User: The target is a DUF5105 domain-containing protein from Porphyromonas: MLIGLLLATLTSCGGKDPKEVAEEAVKAELNGDLEQFYDLLTQEDKDAMTLENFKHFYTIPDELADAIELIPEVKESIKVDKFTSSVNGETATVTYFIYLPDLEKIGNLSLEDAKTILSMKSHRLKDLPEEIQNKIKESVKKDGVPTRSYDRSLKLKREGDEWRVFLDLANQVNSRMVKSVYVQNN

The starting nanobody, numbered sequentially along its chain, is: QVQLQESGGGLVQPGGSLRLSCAASGFIYSVPVESWVRQAPGEGREWVSWIKTRDGKTYYADSVKGRFTIARDNVKNTLYLLMDSLKSDDTAVYYCAKPGLDENAQPKLYWGQGTQVTVSS

Predicted structure:
Amino acid sequence: MLIGLLLATLTSCGGKDPKEVAEEAVKAELNGDLEQFYDLLTQEDKDAMTLENFKHFYTIPDELADAIELIPEVKESIKVDKFTSSVNGETATVTYFIYLPDLEKIGNLSLEDAKTILSMKSHRLKDLPEEIQNKIKESVKKDGVPTRSYDRSLKLKREGDEWRVFLDLANQVNSRMVKSVYVQNN
Amino acid sequence: QVQLQESGGGLVQPGGSLRLSCAASGFIYSVPVESWVRQAPGEGREWVSWIKTRDGKTYYADSVKGRFTIARDNVKNTLYLLMDSLKSDDTAVYYCAKPGLDENAQPKLYWGQGTQVTVSS
């Protein structure tokens, strides 16, 4: 009874914890639900960037979009796992792994096929010669989609009863200033 | 590492012209959109123009339509902003901004250091 009461007071907010908010945001990002992702941002981020601009800047890379259109298994190969949260007062950090397609390895193409692709007017996968598209599809059926894993992290801030994702859209690090300015990890 | 370097700003008289440049390197995937953003003293940021990398479609803020042109040189991997018919209201620091994935696949919006454009008589 006492332990249950203490746990209830620790989780007495009606909202989701930081890990659950981060999972929802990452799911929205990976599904291309950019309006939903934007709704989970802090007000500070929303003040820094409109939804219209956010949709332009937080869209999936063109190379991944093309691969998904050609080979539906590519979307299924994108995985996240091992969400872990660390809360410090009104802020939180959520870390997780993401697995992304290794597009340089997809299809295990020969040097000659790679030269063909580089010589083309369009580098979109759907515009590749049908023979090369079929090699990629067959390689995926046989060997799956090759992936790499990456360590990701999200920052969150508490706003009232809810946790919100904080991308720090107003204060992104200027990469050209590295020589004389300390990079702040947030 | 991602690097963005702007250049081409300066002092110009009203009605003058400038060409801004932004050289970029270090993205692990092609970026989907490239943009110019300006900030005048004491004001918020204004998104001036975008270009979509894949199809070349462009957008302009109403305040610059017909006067500014965004363009890209794929060989040099360089983004340009051609500014004509400059007005005093165009005085600002101009930044290029590009979303992308860093070496840890973290999505970020990258900014250059900015280049000052000053339009005065």

Reply: All structures and binding outcomes here are computed predictions, not measurements.

User: How does mutating the binder's Lys52 to Asn rank against the start?

Reply: Above it in predicted binding, so Asn52 is kept. Both side chains at this CDR2 position only graze target His56, but the binder shifts and its Ser30 gains hydrogen bonds to target Asp62 and Glu63. Binder Arg54 also moves away from the like-charged target Arg124. The benefit may therefore be indirect.

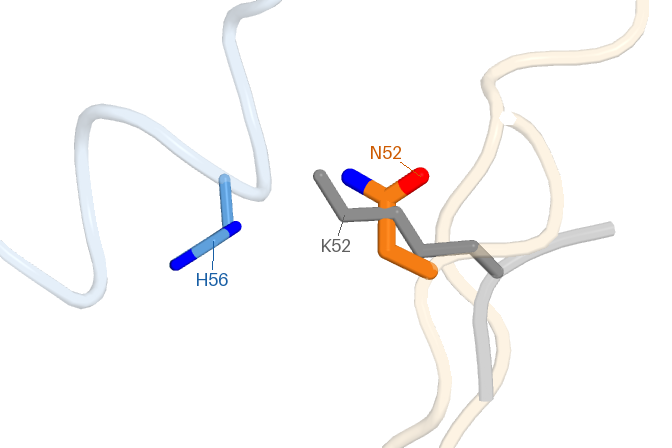
Lys52 to Asn beside target His56, with the old side chain gray, the new one orange and the target blue. Each close-up shows one of several predicted models, with close polar atoms joined by dashes; the discussion ignores those that don't recur across predictions.

User: Is binding up, down or flat after Ser30 to Tyr, Val33 to Leu, Arg54 to His and Asp55 to Ser?

Reply: Far down, by prediction, and no reliable pose emerges. Replacing Ser30 in CDR1 and Arg54 in CDR2 removes side chains that hydrogen-bond to target Glu63 and pair with target Asp62, respectively. Either loss could hurt at this acidic patch.

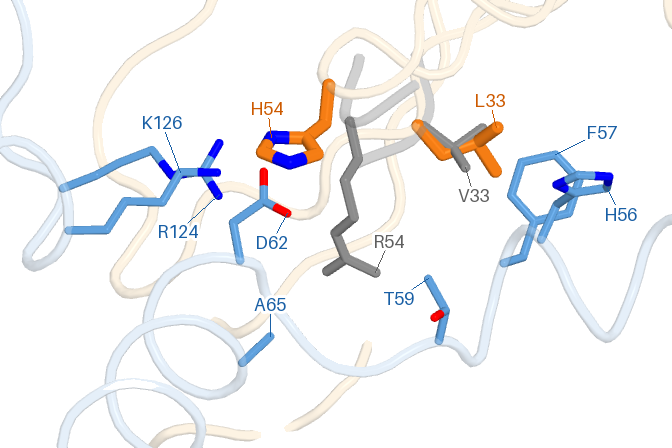
Arg54 to His and Val33 to Leu, overlaid on the earlier pose near target His56, Phe57 and Asp62.

User: Are Tyr29 to Trp, Thr58 to Ser, Tyr59 to His and Pro99 to Leu neutral together?

Reply: No, they are predicted to be very detrimental. Beforehand, binder Tyr29 rests against target Pro61, Glu63, Leu64 and Leu103, and binder Pro99 against target Phe57. Larger side chains may fit poorly there, but the new pose is too uncertain to tell.

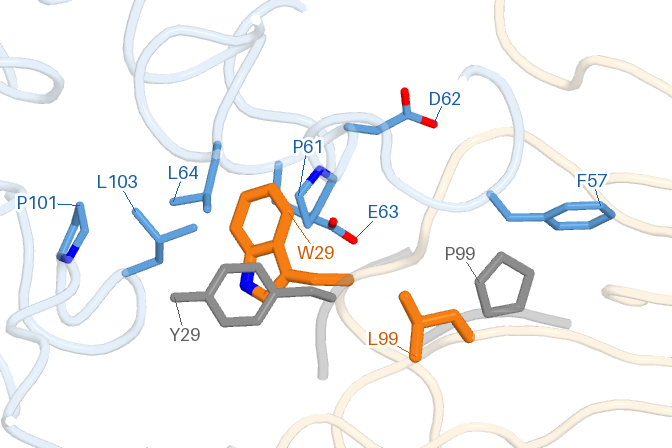
Tyr29 to Trp and Pro99 to Leu, overlaid on the earlier pose near target Phe57, Pro61 and Leu64.

User: With Tyr29 to Phe, Val31 to Ser and Lys57 to Thr, does it bind more or less avidly than the best design so far?

Reply: More avidly in the model, and all three carry forward. In CDR1, Phe29 gives up tyrosine's hydrogen bond to the backbone of target Pro101 but still meets target Pro61, Glu63 and Leu64, suggesting the ring matters more than the hydroxyl. Binder Ser31 loses valine's packing against target Pro61, and binder position 57 has no stable contact either way. The pose shifts, and the contacts leave the gain unexplained.

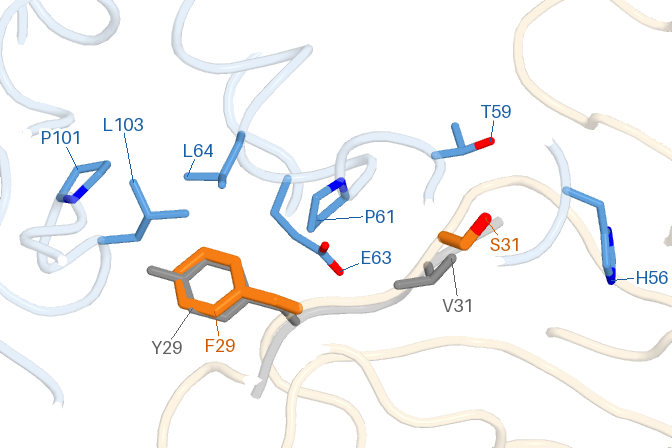
Tyr29 to Phe and Val31 to Ser, with target Thr59, Pro61, Glu63 and Leu64.

User: Are Arg54 to Met, Asn104 to Asp, Ala105 to Gln and Gln106 to Tyr likely to make the binder stickier?

Reply: No, it is expected to be far less sticky, with no dependable pose. Uncharged methionine cannot keep Arg54's salt bridges to target Asp62, Asp66 and Glu69. The CDR3 mutations may also disturb how Ala105 and Gln106 lie along the target strand at Tyr150, Arg152 and Ser153.

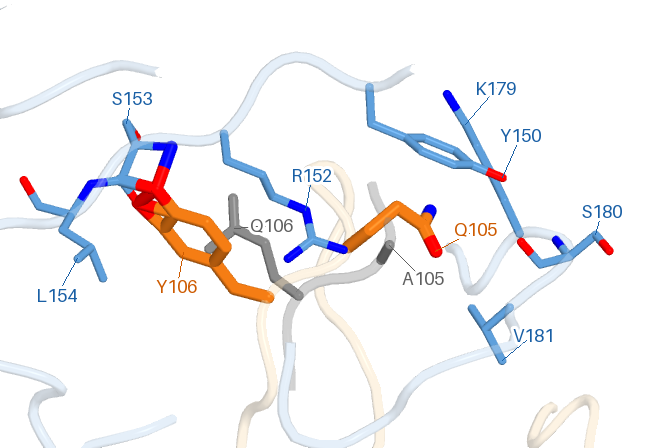
Gln106 to Tyr and Ala105 to Gln, with target Tyr150, Arg152 and Ser153.

User: Where does a design with Ser31 to Asn, Glu34 to Gln, Ser35 to Asn and Ala105 to Glu rank?

Reply: Far below the best design so far in predicted binding, and its placement is uncertain. The three original CDR1 residues make little or no contact, so suspicion falls on Glu105, which puts a long, charged side chain where a methyl group meets target Tyr150.

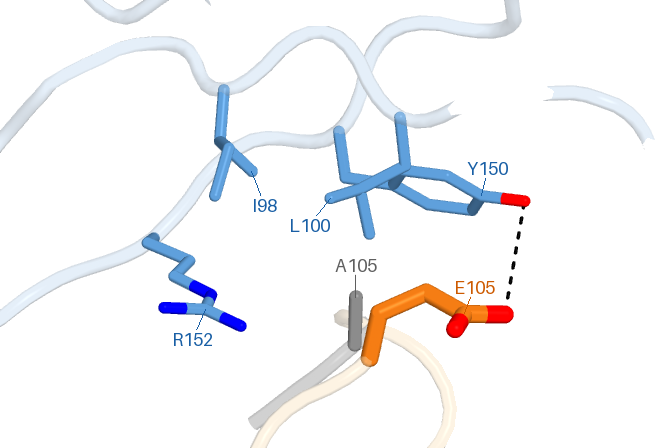
Ala105 to Glu, with target Ile98, Leu100, Tyr150 and Arg152.

User: Up, down or flat after Arg54 to Lys, Asn104 to Leu and Leu109 to His?

Reply: Predicted binding is sharply down, without a trustworthy pose. Binder Asn104 and Leu109 only skim the target beforehand. Lysine keeps Arg54's charge but lacks its broad guanidinium group, so it may bridge the target's acidic residues less well, although the other mutations could contribute.

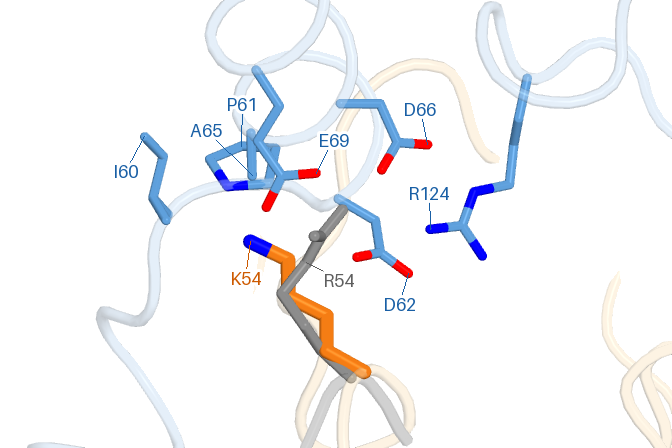
Arg54 to Lys, overlaid on the earlier pose near target Asp62, Asp66 and Glu69.

User: Is Pro32 to Gly a neutral change?

Reply: Yes, about neutral in the model, and Pro32 stays. This CDR1 proline lies against target Thr59 and Asp62. Glycine instead makes a backbone hydrogen bond to Asp62, while binder Ser31 gains one to target Thr59, plausibly offsetting the lost packing.

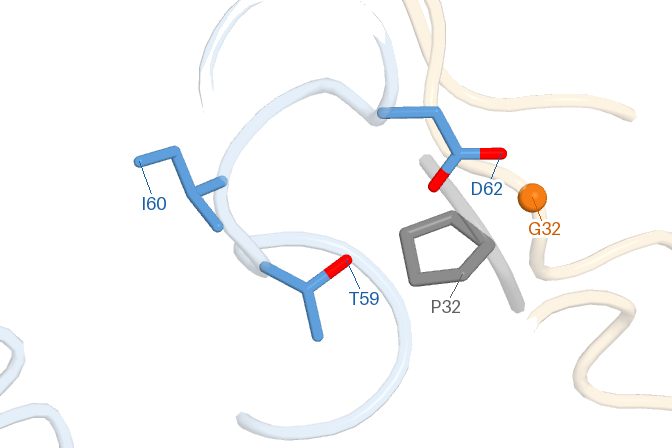
Pro32 to Gly, with target Thr59, Ile60 and Asp62.

User: Do Ser31 to Asn, Ser35 to His and Trp50 to His make it bind more or less avidly?

Reply: About equally avidly, as computed, so none is kept. In a shifted pose, binder Asn31 hydrogen-bonds to the backbone of target Phe57, which binder His35 just brushes. In CDR2, His50 leans on target His56 as tryptophan does, so a smaller ring may suffice. The added contacts bring no evident gain.

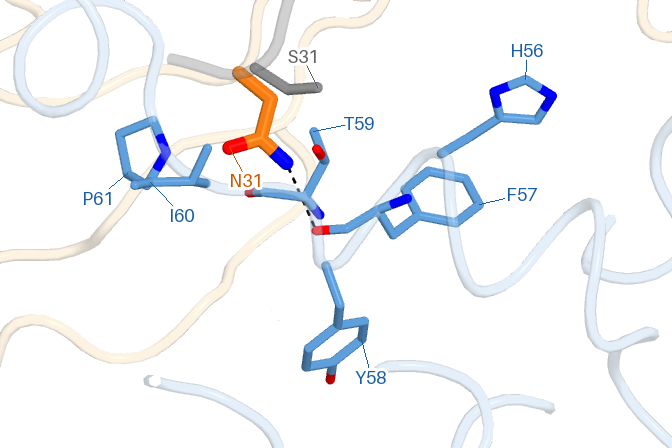
Ser31 to Asn, with target His56, Phe57 and Thr59.

User: Is the binder likely to be stickier with Ser31 to Val, Pro32 to Asn, Pro107 to Arg and Leu109 to Ile?

Reply: Yes, it is predicted to be stickier and becomes the best design so far. In CDR3, Arg107 keeps proline's packing against target Tyr58, adding a salt bridge to target Glu29 and hydrogen bonds to the target backbone at Tyr58 and Thr59, despite the like charge of target Arg152 nearby. Binder Val31 now lies against target Phe57, binder Asn32 still meets target Asp62, and Ile109 stays peripheral. Arginine looks influential, but this design does not isolate it.

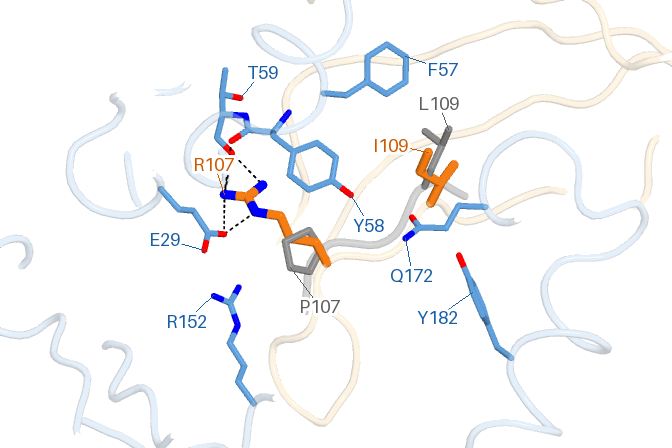
Pro107 to Arg and Leu109 to Ile, with target Glu29, Tyr58, Thr59 and Gln172.

User: How does Ala105 to Gly rank against that design?

Reply: Below it in predicted binding, so Ala105 stays. The backbone hydrogen bond to target Arg152 survives, but packing against target Tyr150 disappears. Alanine's methyl group probably supplies useful nonpolar contact, and glycine may also loosen CDR3.

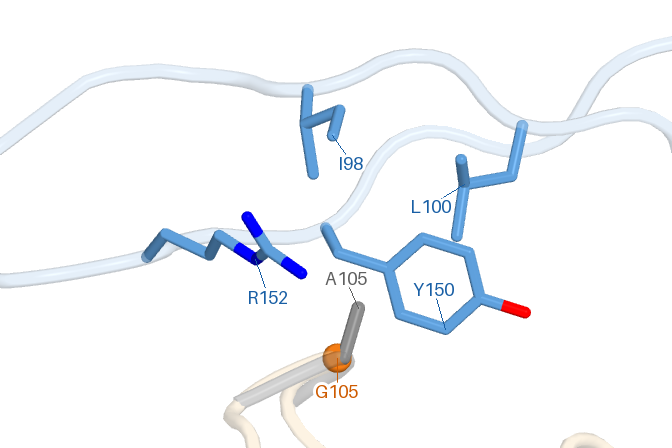
Ala105 to Gly, with target Tyr150 and Arg152.

User: Is binding up, down or flat after Arg107 to Gln?

Reply: Far down in the model. Glutamine still rests on target Tyr58 but loses the salt bridge to target Glu29 and the hydrogen bonds to the target backbone, and the pose shifts. This lone mutation suggests that arginine's charge and hydrogen bonding provide what packing alone cannot.

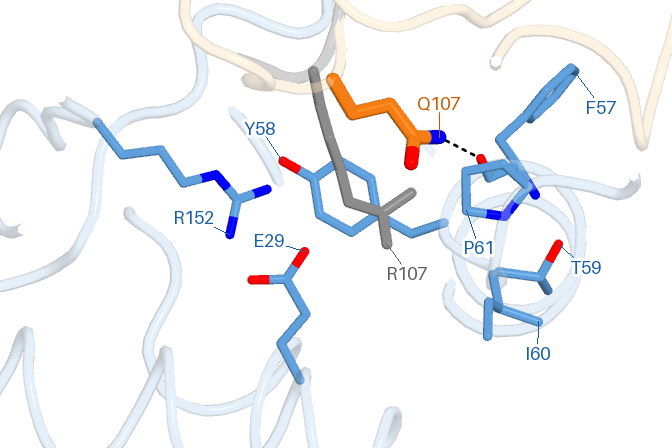
Arg107 to Gln, with target Glu29, Tyr58 and Thr59.

User: Is combining Ser30 to Ala, Asn52 to Asp and Arg107 to Gly neutral?

Reply: No, it is computed to be strongly detrimental, with no credible pose. It removes Arg107's side chain and the Ser30 hydroxyl that bonds to target Glu63. Binder Asn52, which now hydrogen-bonds to target His56, also becomes negative near an acidic surface. Each change could contribute.

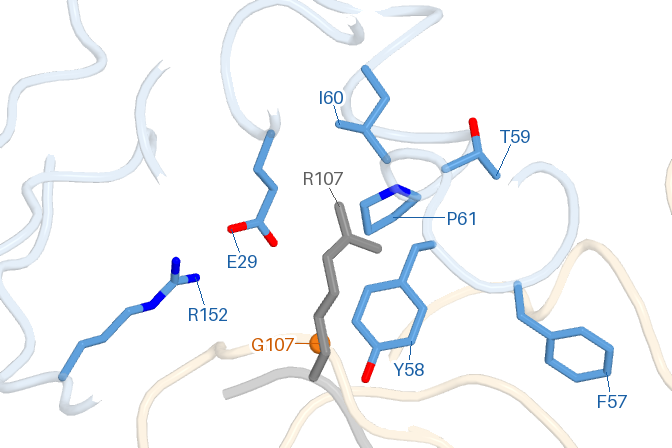
Arg107 to Gly, with target Glu29, Tyr58 and Thr59.

User: Does the Leu101 to Val design bind more or less avidly?

Reply: Much less avidly, by prediction. Leu101 in CDR3 reaches target Pro61, whereas the shorter valine makes no lasting contact. The binder shifts, its Phe29 leaving target Pro61 and Leu64 and its Val31 leaving target Phe57. Leucine's reach seems to support a wider hydrophobic cluster.

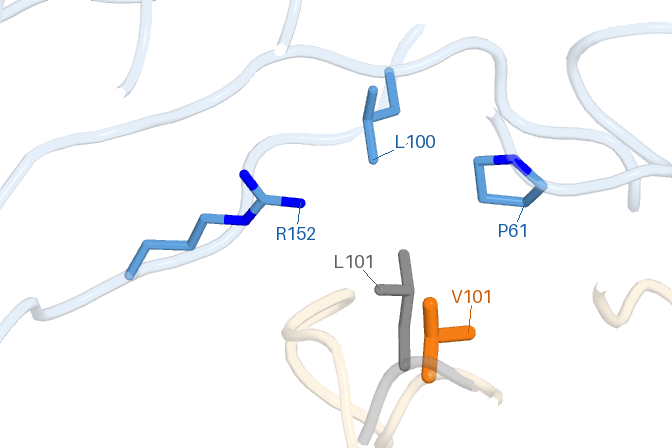
Leu101 to Val, with target Pro61, Leu100 and Arg152.

User: Are Thr57 to Leu, Ala105 to Leu and Ile109 to Trp likely to make it stickier?

Reply: No, it is expected to be far less sticky. Binder Leu105 leaves target Tyr150 and Arg152 for target Leu100, Pro101 and Leu103. Binder Trp109 gains packing against target Phe57, while binder Leu57 loosens contact with target His56. In the shifted pose, binder Ser30 loses its backbone bond to target Asp62, and binder Arg54 its salt bridge to target Asp66. The added bulk may displace well-matched polar contacts.

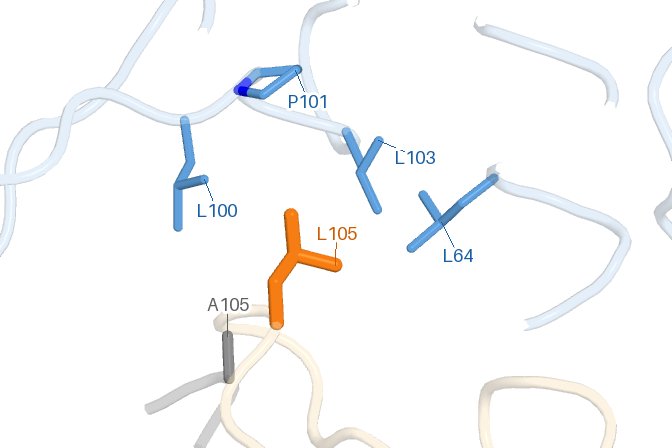
Ala105 to Leu, with the old binder overlaid on the new pose near target Leu100, Pro101 and Leu103.

User: Which design is best overall?

Reply: The one carrying Tyr29 to Phe, Pro32 to Asn, Lys52 to Asn, Lys57 to Thr, Pro107 to Arg and Leu109 to Ile. It is predicted to bind far better than the start, with a confidently modeled interface.

Its sequence is: QVQLQESGGGLVQPGGSLRLSCAASGFIFSVNVESWVRQAPGEGREWVSWINTRDGTTYYADSVKGRFTIARDNVKNTLYLLMDSLKSDDTAVYYCAKPGLDENAQRKIYWGQGTQVTVSS

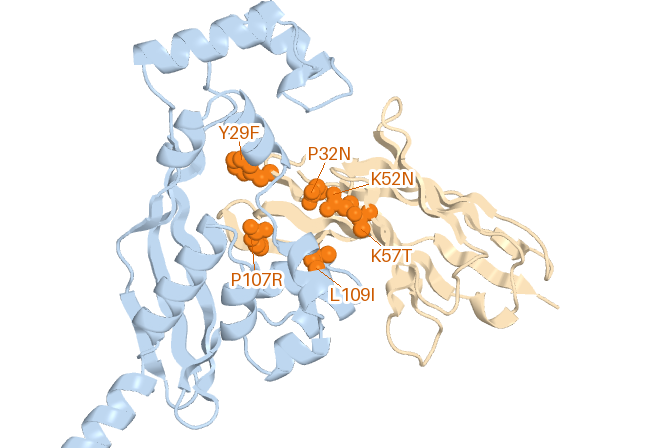
The whole final complex, with the target pale blue, the binder pale orange and side chains that differ from the start as orange spheres.

User: What does this target want from a binder?

Reply: The predictions favor arginines facing its acidic residues, alongside closely fitted nonpolar packing. Single mutations give the clearest support to binder Arg107 at target Glu29, binder Leu101 at target Pro61, binder Ala105 at target Tyr150, and neutral Asn over Lys at binder position 52.

Contacts and combined mutations also point to binder Arg54 for target Asp62, Asp66 and Glu69, binder Ser30 for hydrogen bonds to target Asp62 and Glu63, and binder Phe29 for target Pro61 and Leu64. The binder's Val31, Val33, Trp47, Trp50 and Pro99 give target Phe57 a hydrophobic surround.

The predictions disfavor shortening Leu101, stripping Ala105 of its methyl group or neutralizing Arg107. Replacing Arg54 or enlarging Ala105 also looks risky, although those changes appear only alongside others.